Nanobody substitutions against an archaeal ribonuclease P protein

A single tyrosine is the only aromatic residue in the site examined here, a largely helical patch on archaeal ribonuclease P protein component 4. Leucines and valines accompany it, along with lysines and small polar residues. The binder is a nanobody (VHH), numbered sequentially along its chain. All structures and binding outcomes below are predicted by computation, and none is measured in a laboratory.

Target sequence: MKNKSKLKKEVLSTVNNLFKLAEVVSRDNPKLANKYINLARKNAMKVNLKLPRNLKRKFCKHCYSYLVPGKNCRVRMHKSRIIYYCFNCKKYMRFVKR

Starting nanobody: QVQLVESGGGSAQPGGSLRLSCAVSGSISSVNLYGWFRQAPGKQRELVARIAKPGGITNYADSVKGRFTISRDNGWNTVYLQSNSLKPEDSAVYYCNVLSIGSGSSGYYDYWGQGTQVTVSS

Computed backbone of the complex, before any changes:
């Protein structure tokens, strides 16, 4: 029987791989990229895995589109914050730098 | 080195079926996009079907949805394309493709087979 920590680690590895797939197809097939993101989120929710910050900034928290800076979103630095603007849903995400 | 060997091509009548196979050998990563592409004379190469490791999510060109099915064996050593209800416009050279994605910050490798001809008579 697997303990919670080992299961979350295995799910995180799968989630990271799904994000890599999303990145690879994101320019030519953004709908497929979104499917990989949705599957990754579903897997994380099943084990109550909180996504790490580096993955959270790769998709819009409002519409769950995979974000490609310069194509479907804009990234700006303001003081100590990184600001993402999603062109699909026209909403902002803000992260503290570091 | 990764090698891709297609088989199962040939001639079919309209409405017929062919099963294409792609044997995948060599050292490959744990994250891959396995696909079938096709190219008819005078046309651009187009995606036919794709299946992802991990997750098993499939993707099909609109022109083949409901007629073609991509699948694989349990070990991901062979990828298949079951091509049903064939039409003359399905005639093309079919290529097996693997986009193998390295772990970490490594790049990716794009591998192609030599292709197998599918001809559907009019």

In the starting design, CDR1 residues V31 and L33 lie against target L21. CDR2 reaches target N17, L32, K35, Y36 and L39, while CDR3 covers K20, L21 and V24. Every substitution is in the binder and is made on the running best, initially this design.

Trial 1. A52T/P54I alters CDR2, where A52 rests on target Y36 and P54 on target N17. The variant is predicted to bind far worse and is discarded. No reliable bound arrangement emerges. Both new side chains branch close to the backbone, and the proline's constraint is gone, so the loop may change shape.

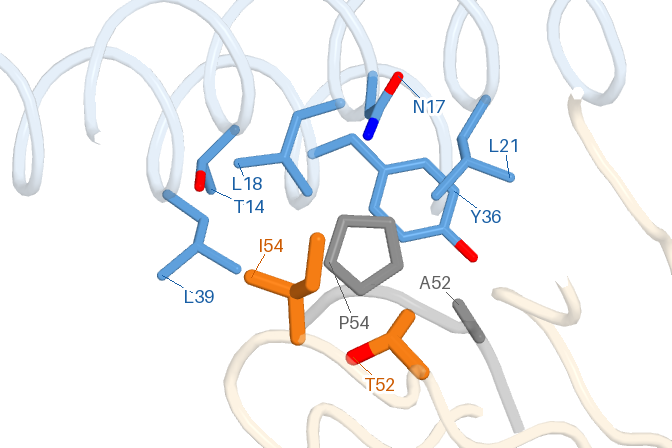
A52T/P54I near target N17 and Y36, with old side chains gray, new ones orange and target residues blue. Throughout, dashed lines are the polar contacts of just the one model drawn; the text goes by what most predictions agree on, which may be fewer bonds.

Trial 2. L33Y/P54S/S103V replaces L33, which contacts target L21, P54, which contacts target N17, and S103, which grazes target K20. The result: a much worse predicted binder, with no dependable placement. A tyrosine may be too bulky beside target L21, but the three effects cannot be separated. The starting design stays.

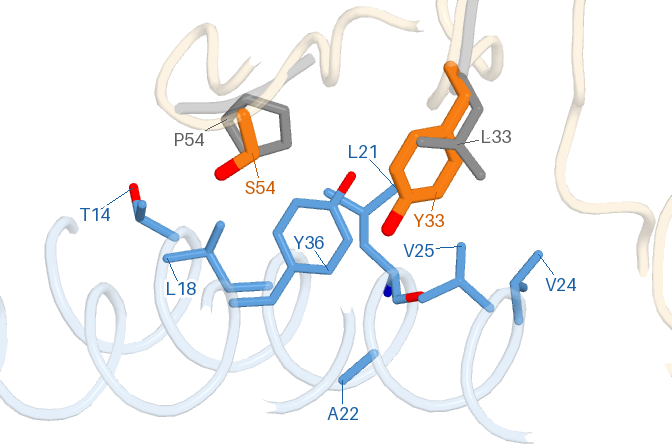
L33Y/P54S overlaid on the earlier design's pose, near target L18, L21, V25 and Y36.

Trial 3. A52L enlarges the alanine that sits against target Y36. On assessment, the binder is predicted to outperform the running best, and it takes its place. L52 keeps the Y36 contact and extends to target L18, probably filling hydrophobic space that a methyl group cannot reach. The surrounding interface adjusts: binder V31 gains target T14, L99 gains L21, and I101 trades V24 for N17, while P54 leaves N17.

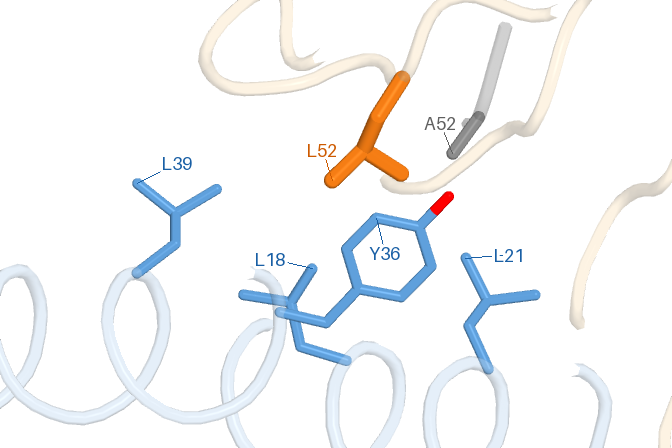
A52L among target L18, L21, Y36 and L39.

Trial 4. L52A/P54V changes the leucine lying on target L18 and Y36, and the proline that now only brushes target T14, L18 and L39. The variant is expected to bind far worse and is not kept. Its position on the target is uncertain. It amounts to the starting design plus P54V, so valine at 54 appears poorly tolerated in that setting.

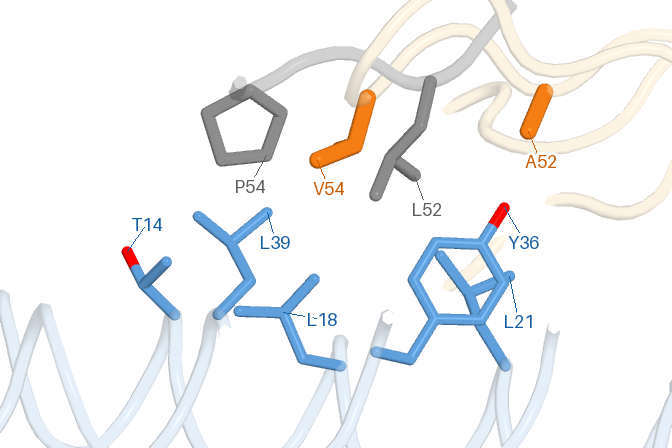
L52A/P54V near target T14, L18, Y36 and L39.

Trial 5. V31I/L52V/G55N affects V31, which meets target T14, N17 and L21, L52, which meets L18 and Y36, and G55, which skims L39. The prediction: a far weaker binder, without a convincing docked position. Valine may be too short to reach target L18, and replacing glycine may strain the CDR2 turn, although neither substitution is isolated. The A52L design stays.

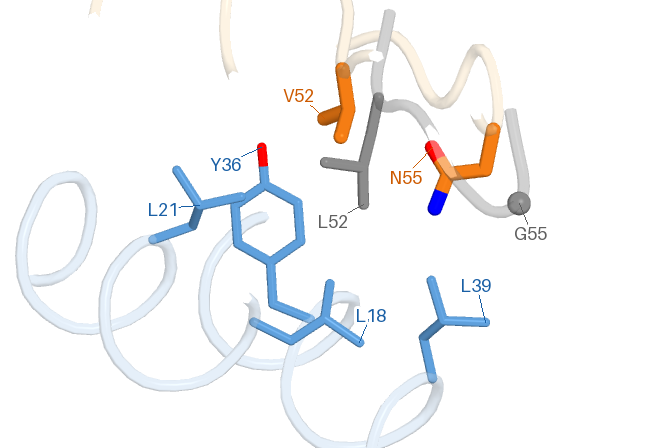
L52V/G55N near target L18, Y36 and L39.

Trial 6. L33Y/I101G replaces L33, here in light contact with target V25 and Y36, and I101, which lies across target N17, K20 and L21. In the model, the binder greatly underperforms the running best and is dropped. No trustworthy complex forms. Glycine removes a broad nonpolar contact, and the tyrosine, shared with trial 2, may crowd the helical surface.

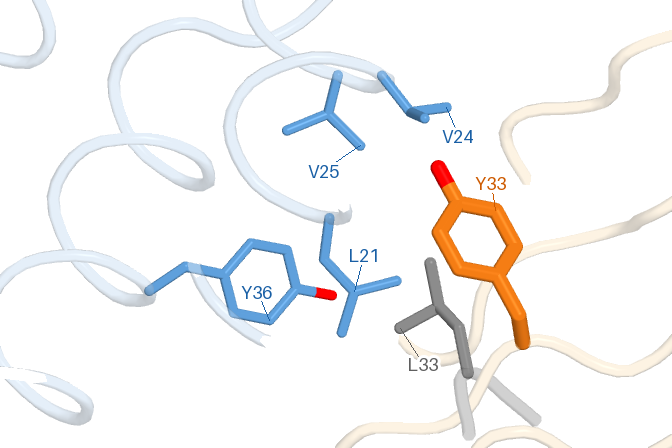
L33Y near target L21, V24, V25 and Y36.

Trial 7. V31L/P54V changes the valine on target T14, N17 and L21, and the proline at the edge of T14, L18 and L39. The variant is predicted to bind far worse and is set aside. Its binding position is unresolved. Both substitutions preserve hydrophobic character, which suggests a problem of shape or loop conformation.

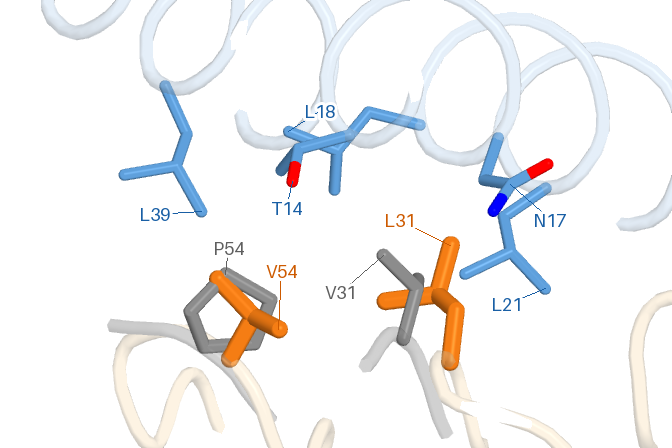
V31L/P54V near target T14, N17, L21 and L39.

Trial 8. N32Q adds one methylene group to a CDR1 residue with no persistent target contact. The outcome: a much worse predicted binder, which leaves the running best unchanged. The model no longer settles on a bound arrangement. The contacts do not explain this, though the asparagine may help shape CDR1 in this design.

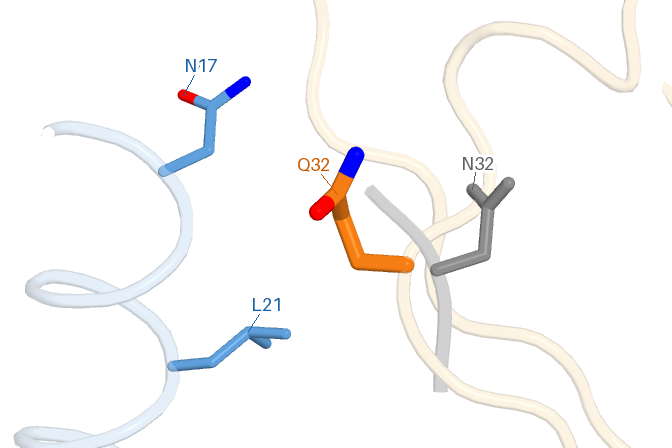
N32Q overlaid on the earlier design's pose, beside target N17 and L21.

Trial 9. I57K replaces the CDR2 isoleucine that lies against target K35, Y36 and L39. As computed, the binder falls far short of the running best and is discarded. It has no reliable placement. This single substitution puts a positive charge beside target K35 and removes a compact hydrophobic partner for Y36 and L39, and either effect could account for the loss.

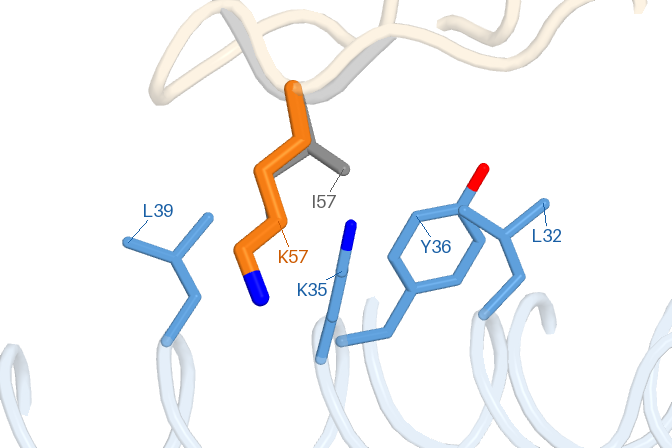
I57K overlaid on the earlier design's pose, near target K35, Y36 and L39.

Trial 10. P54Q/T58I alters two peripheral CDR2 residues: P54 lightly touches target T14, L18 and L39, and T58 grazes target L32. The variant is expected to bind far worse and is not retained. No clear bound position results. A polar amide may suit the nonpolar surface near position 54 poorly, but T58I could also contribute.

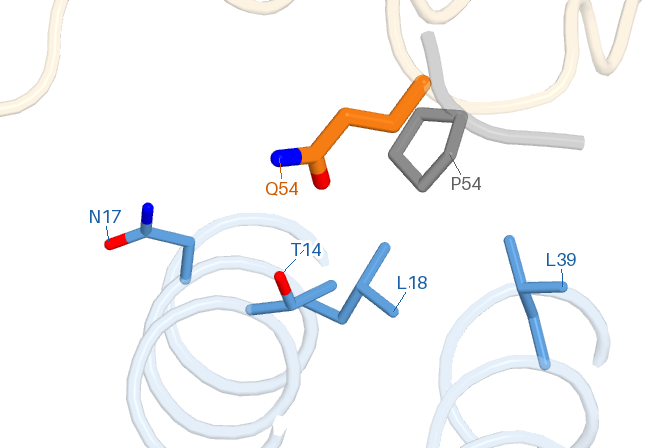
P54Q near target T14, N17, L18 and L39.

Trial 11. P54T/N59Q/I101N changes that same proline, together with N59, which hydrogen-bonds to target N29 and rests on L32, and I101, which covers target N17, K20 and L21. The result: a worse predicted binder, so the A52L design stays. The nanobody docks differently, with Q59 against target V24 and neither T54 nor N101 in lasting contact. Losing the nonpolar side chain at 101 and altering the reach of the amide at 59 may together release the original arrangement.

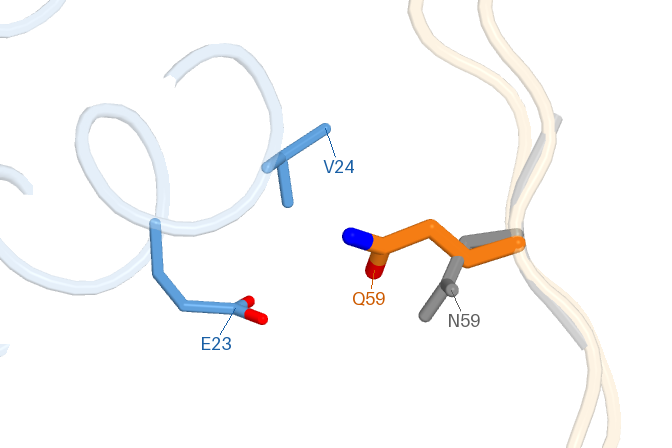
N59Q near target E23 and V24, with the earlier binder overlaid on the variant's pose.

Trial 12. N32Q/P54V/G102Y replaces N32 and G102, neither in steady contact with the target, and P54, which brushes target T14, L18 and L39. On assessment, the binder is predicted to far outperform the running best, and all three substitutions carry forward. Q32 now lies on target L21, and V54 settles against T14 and L39, while Y102 makes no lasting contact. Binder V31 withdraws from target T14, N17 and L21, and the backbone of binder S106 hydrogen-bonds to target K20. N32Q alone and P54V in other combinations fared badly, so the gain seems to depend on context. The loops may rearrange together, with Y102 possibly acting indirectly, but no one substitution can be credited.

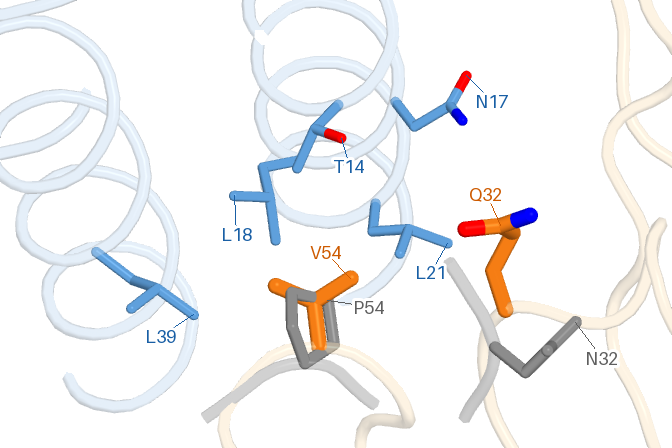
N32Q/P54V near target T14, N17, L21 and L39.

Trial 13. I57V/T58W/I101E changes I57 on target K35, Y36 and L39, T58 at the margin of L32, and I101 on N17, K20 and L21. The variant is predicted to bind far worse and is dropped. Its placement is unreliable. Glutamate could in principle pair with target K20, but it is a poor partner for L21. The shorter residue at 57 and the bulky one at 58 may add to the cost.

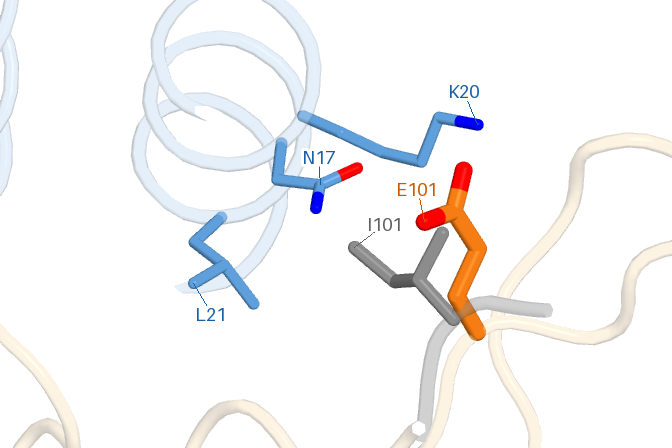
I101E overlaid on the earlier design's pose, near target N17, K20 and L21.

Trial 14. G55I/N59F replaces the glycine skimming target L39 and the asparagine that hydrogen-bonds to target N29 and contacts L32. The prediction: a far weaker binder, with no well-defined complex. Phenylalanine cannot make the side-chain hydrogen bond, and isoleucine restricts a turn that may need glycine. The trial 12 design stays.

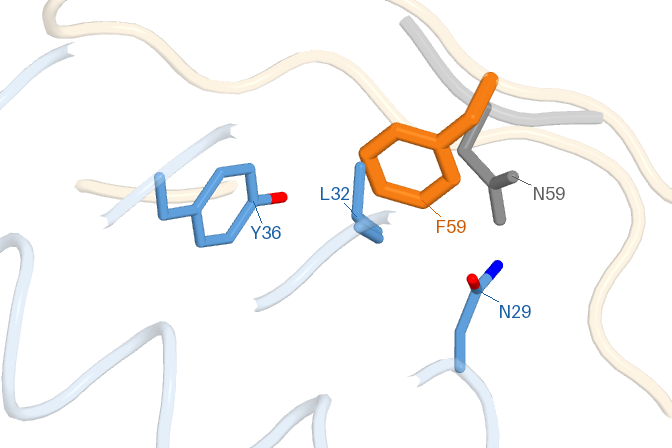
N59F overlaid on the earlier design's pose, near target N29, L32 and Y36.

Trial 15. L33V/L52I changes the leucines that contact target L21 and target L18 and Y36, respectively. In the model, the binder greatly underperforms the running best and is not kept. No dependable bound position is found. Both replacements remain hydrophobic but branch closer to the backbone, so they may fit these surfaces less well than leucine.

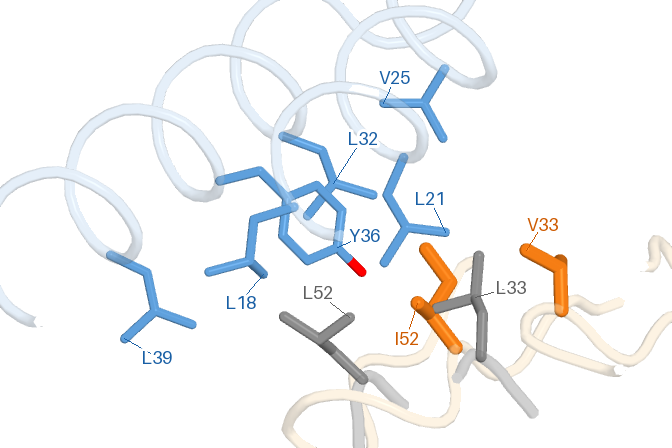
L33V/L52I near target L18, L21 and Y36.

Trial 16. Y108I/D110N alters CDR3, where Y108 rests on target V24 and D110 has no persistent target contact. The variant is predicted to bind better and becomes the running best. I108 lies against target K20, plausibly along the nonpolar part of its side chain, and N110 makes no steady contact. Binder L99 loses target V24, and the S106 hydrogen bond to K20 disappears, although the backbone of neighbouring S105 bonds to that lysine in this design. CDR3 may sit more favorably around K20, but the contacts alone do not explain the gain or assign it to either substitution.

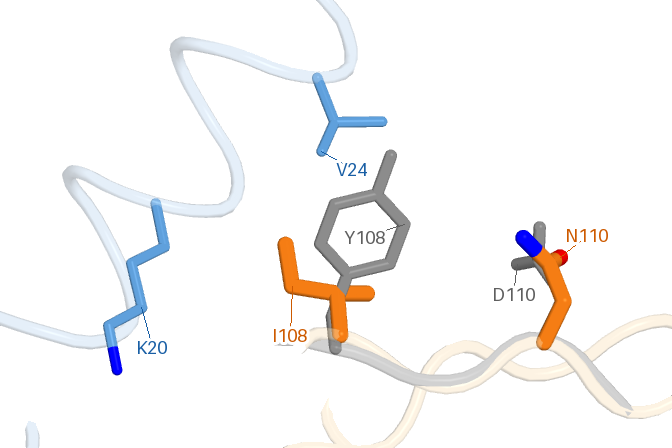
Y108I/D110N near target K20 and V24.

The best design overall is that of trial 16, carrying N32Q/A52L/P54V/G102Y/Y108I/D110N. It is predicted to bind far better than the starting nanobody, and its interface is modelled with confidence.

Final nanobody: QVQLVESGGGSAQPGGSLRLSCAVSGSISSVQLYGWFRQAPGKQRELVARILKVGGITNYADSVKGRFTISRDNGWNTVYLQSNSLKPEDSAVYYCNVLSIYSGSSGIYNYWGQGTQVTVSS

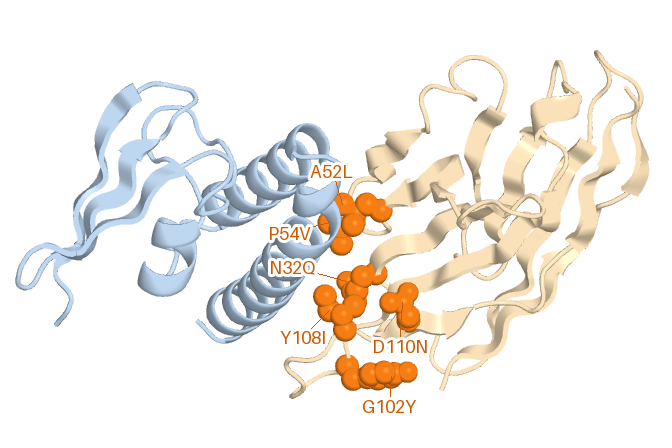
The final complex, with the target pale blue, the binder pale orange and side chains that differ from the start as orange spheres.

The predictions favor a binder that covers this target's hydrophobic helical surface with closely fitted aliphatic side chains. In CDR2, they favor leucine at 52 against target L18 and Y36, and isoleucine at 57 against K35, Y36 and L39, both supported by single substitutions. Valine at 54 suits target T14 and L39, but is favored only in the company of Q32 and Y102. Target L21 gathers binder Q32, L33, L99 and I101, while target K20 is met by I101, I108 and the S105 backbone. At the edge of the patch, asparagine at 59 supplies a hydrogen bond to target N29.

The predictions disfavor lysine at 57. Less certainly, because the substitutions come in groups, they disfavor glycine or polar residues at 101, tyrosine or valine at 33, beta-branched residues at 52, and replacement of G55, T58 or N59. Hydrophobicity alone appears insufficient, and substitutions at 32 and 54 are best judged in combination.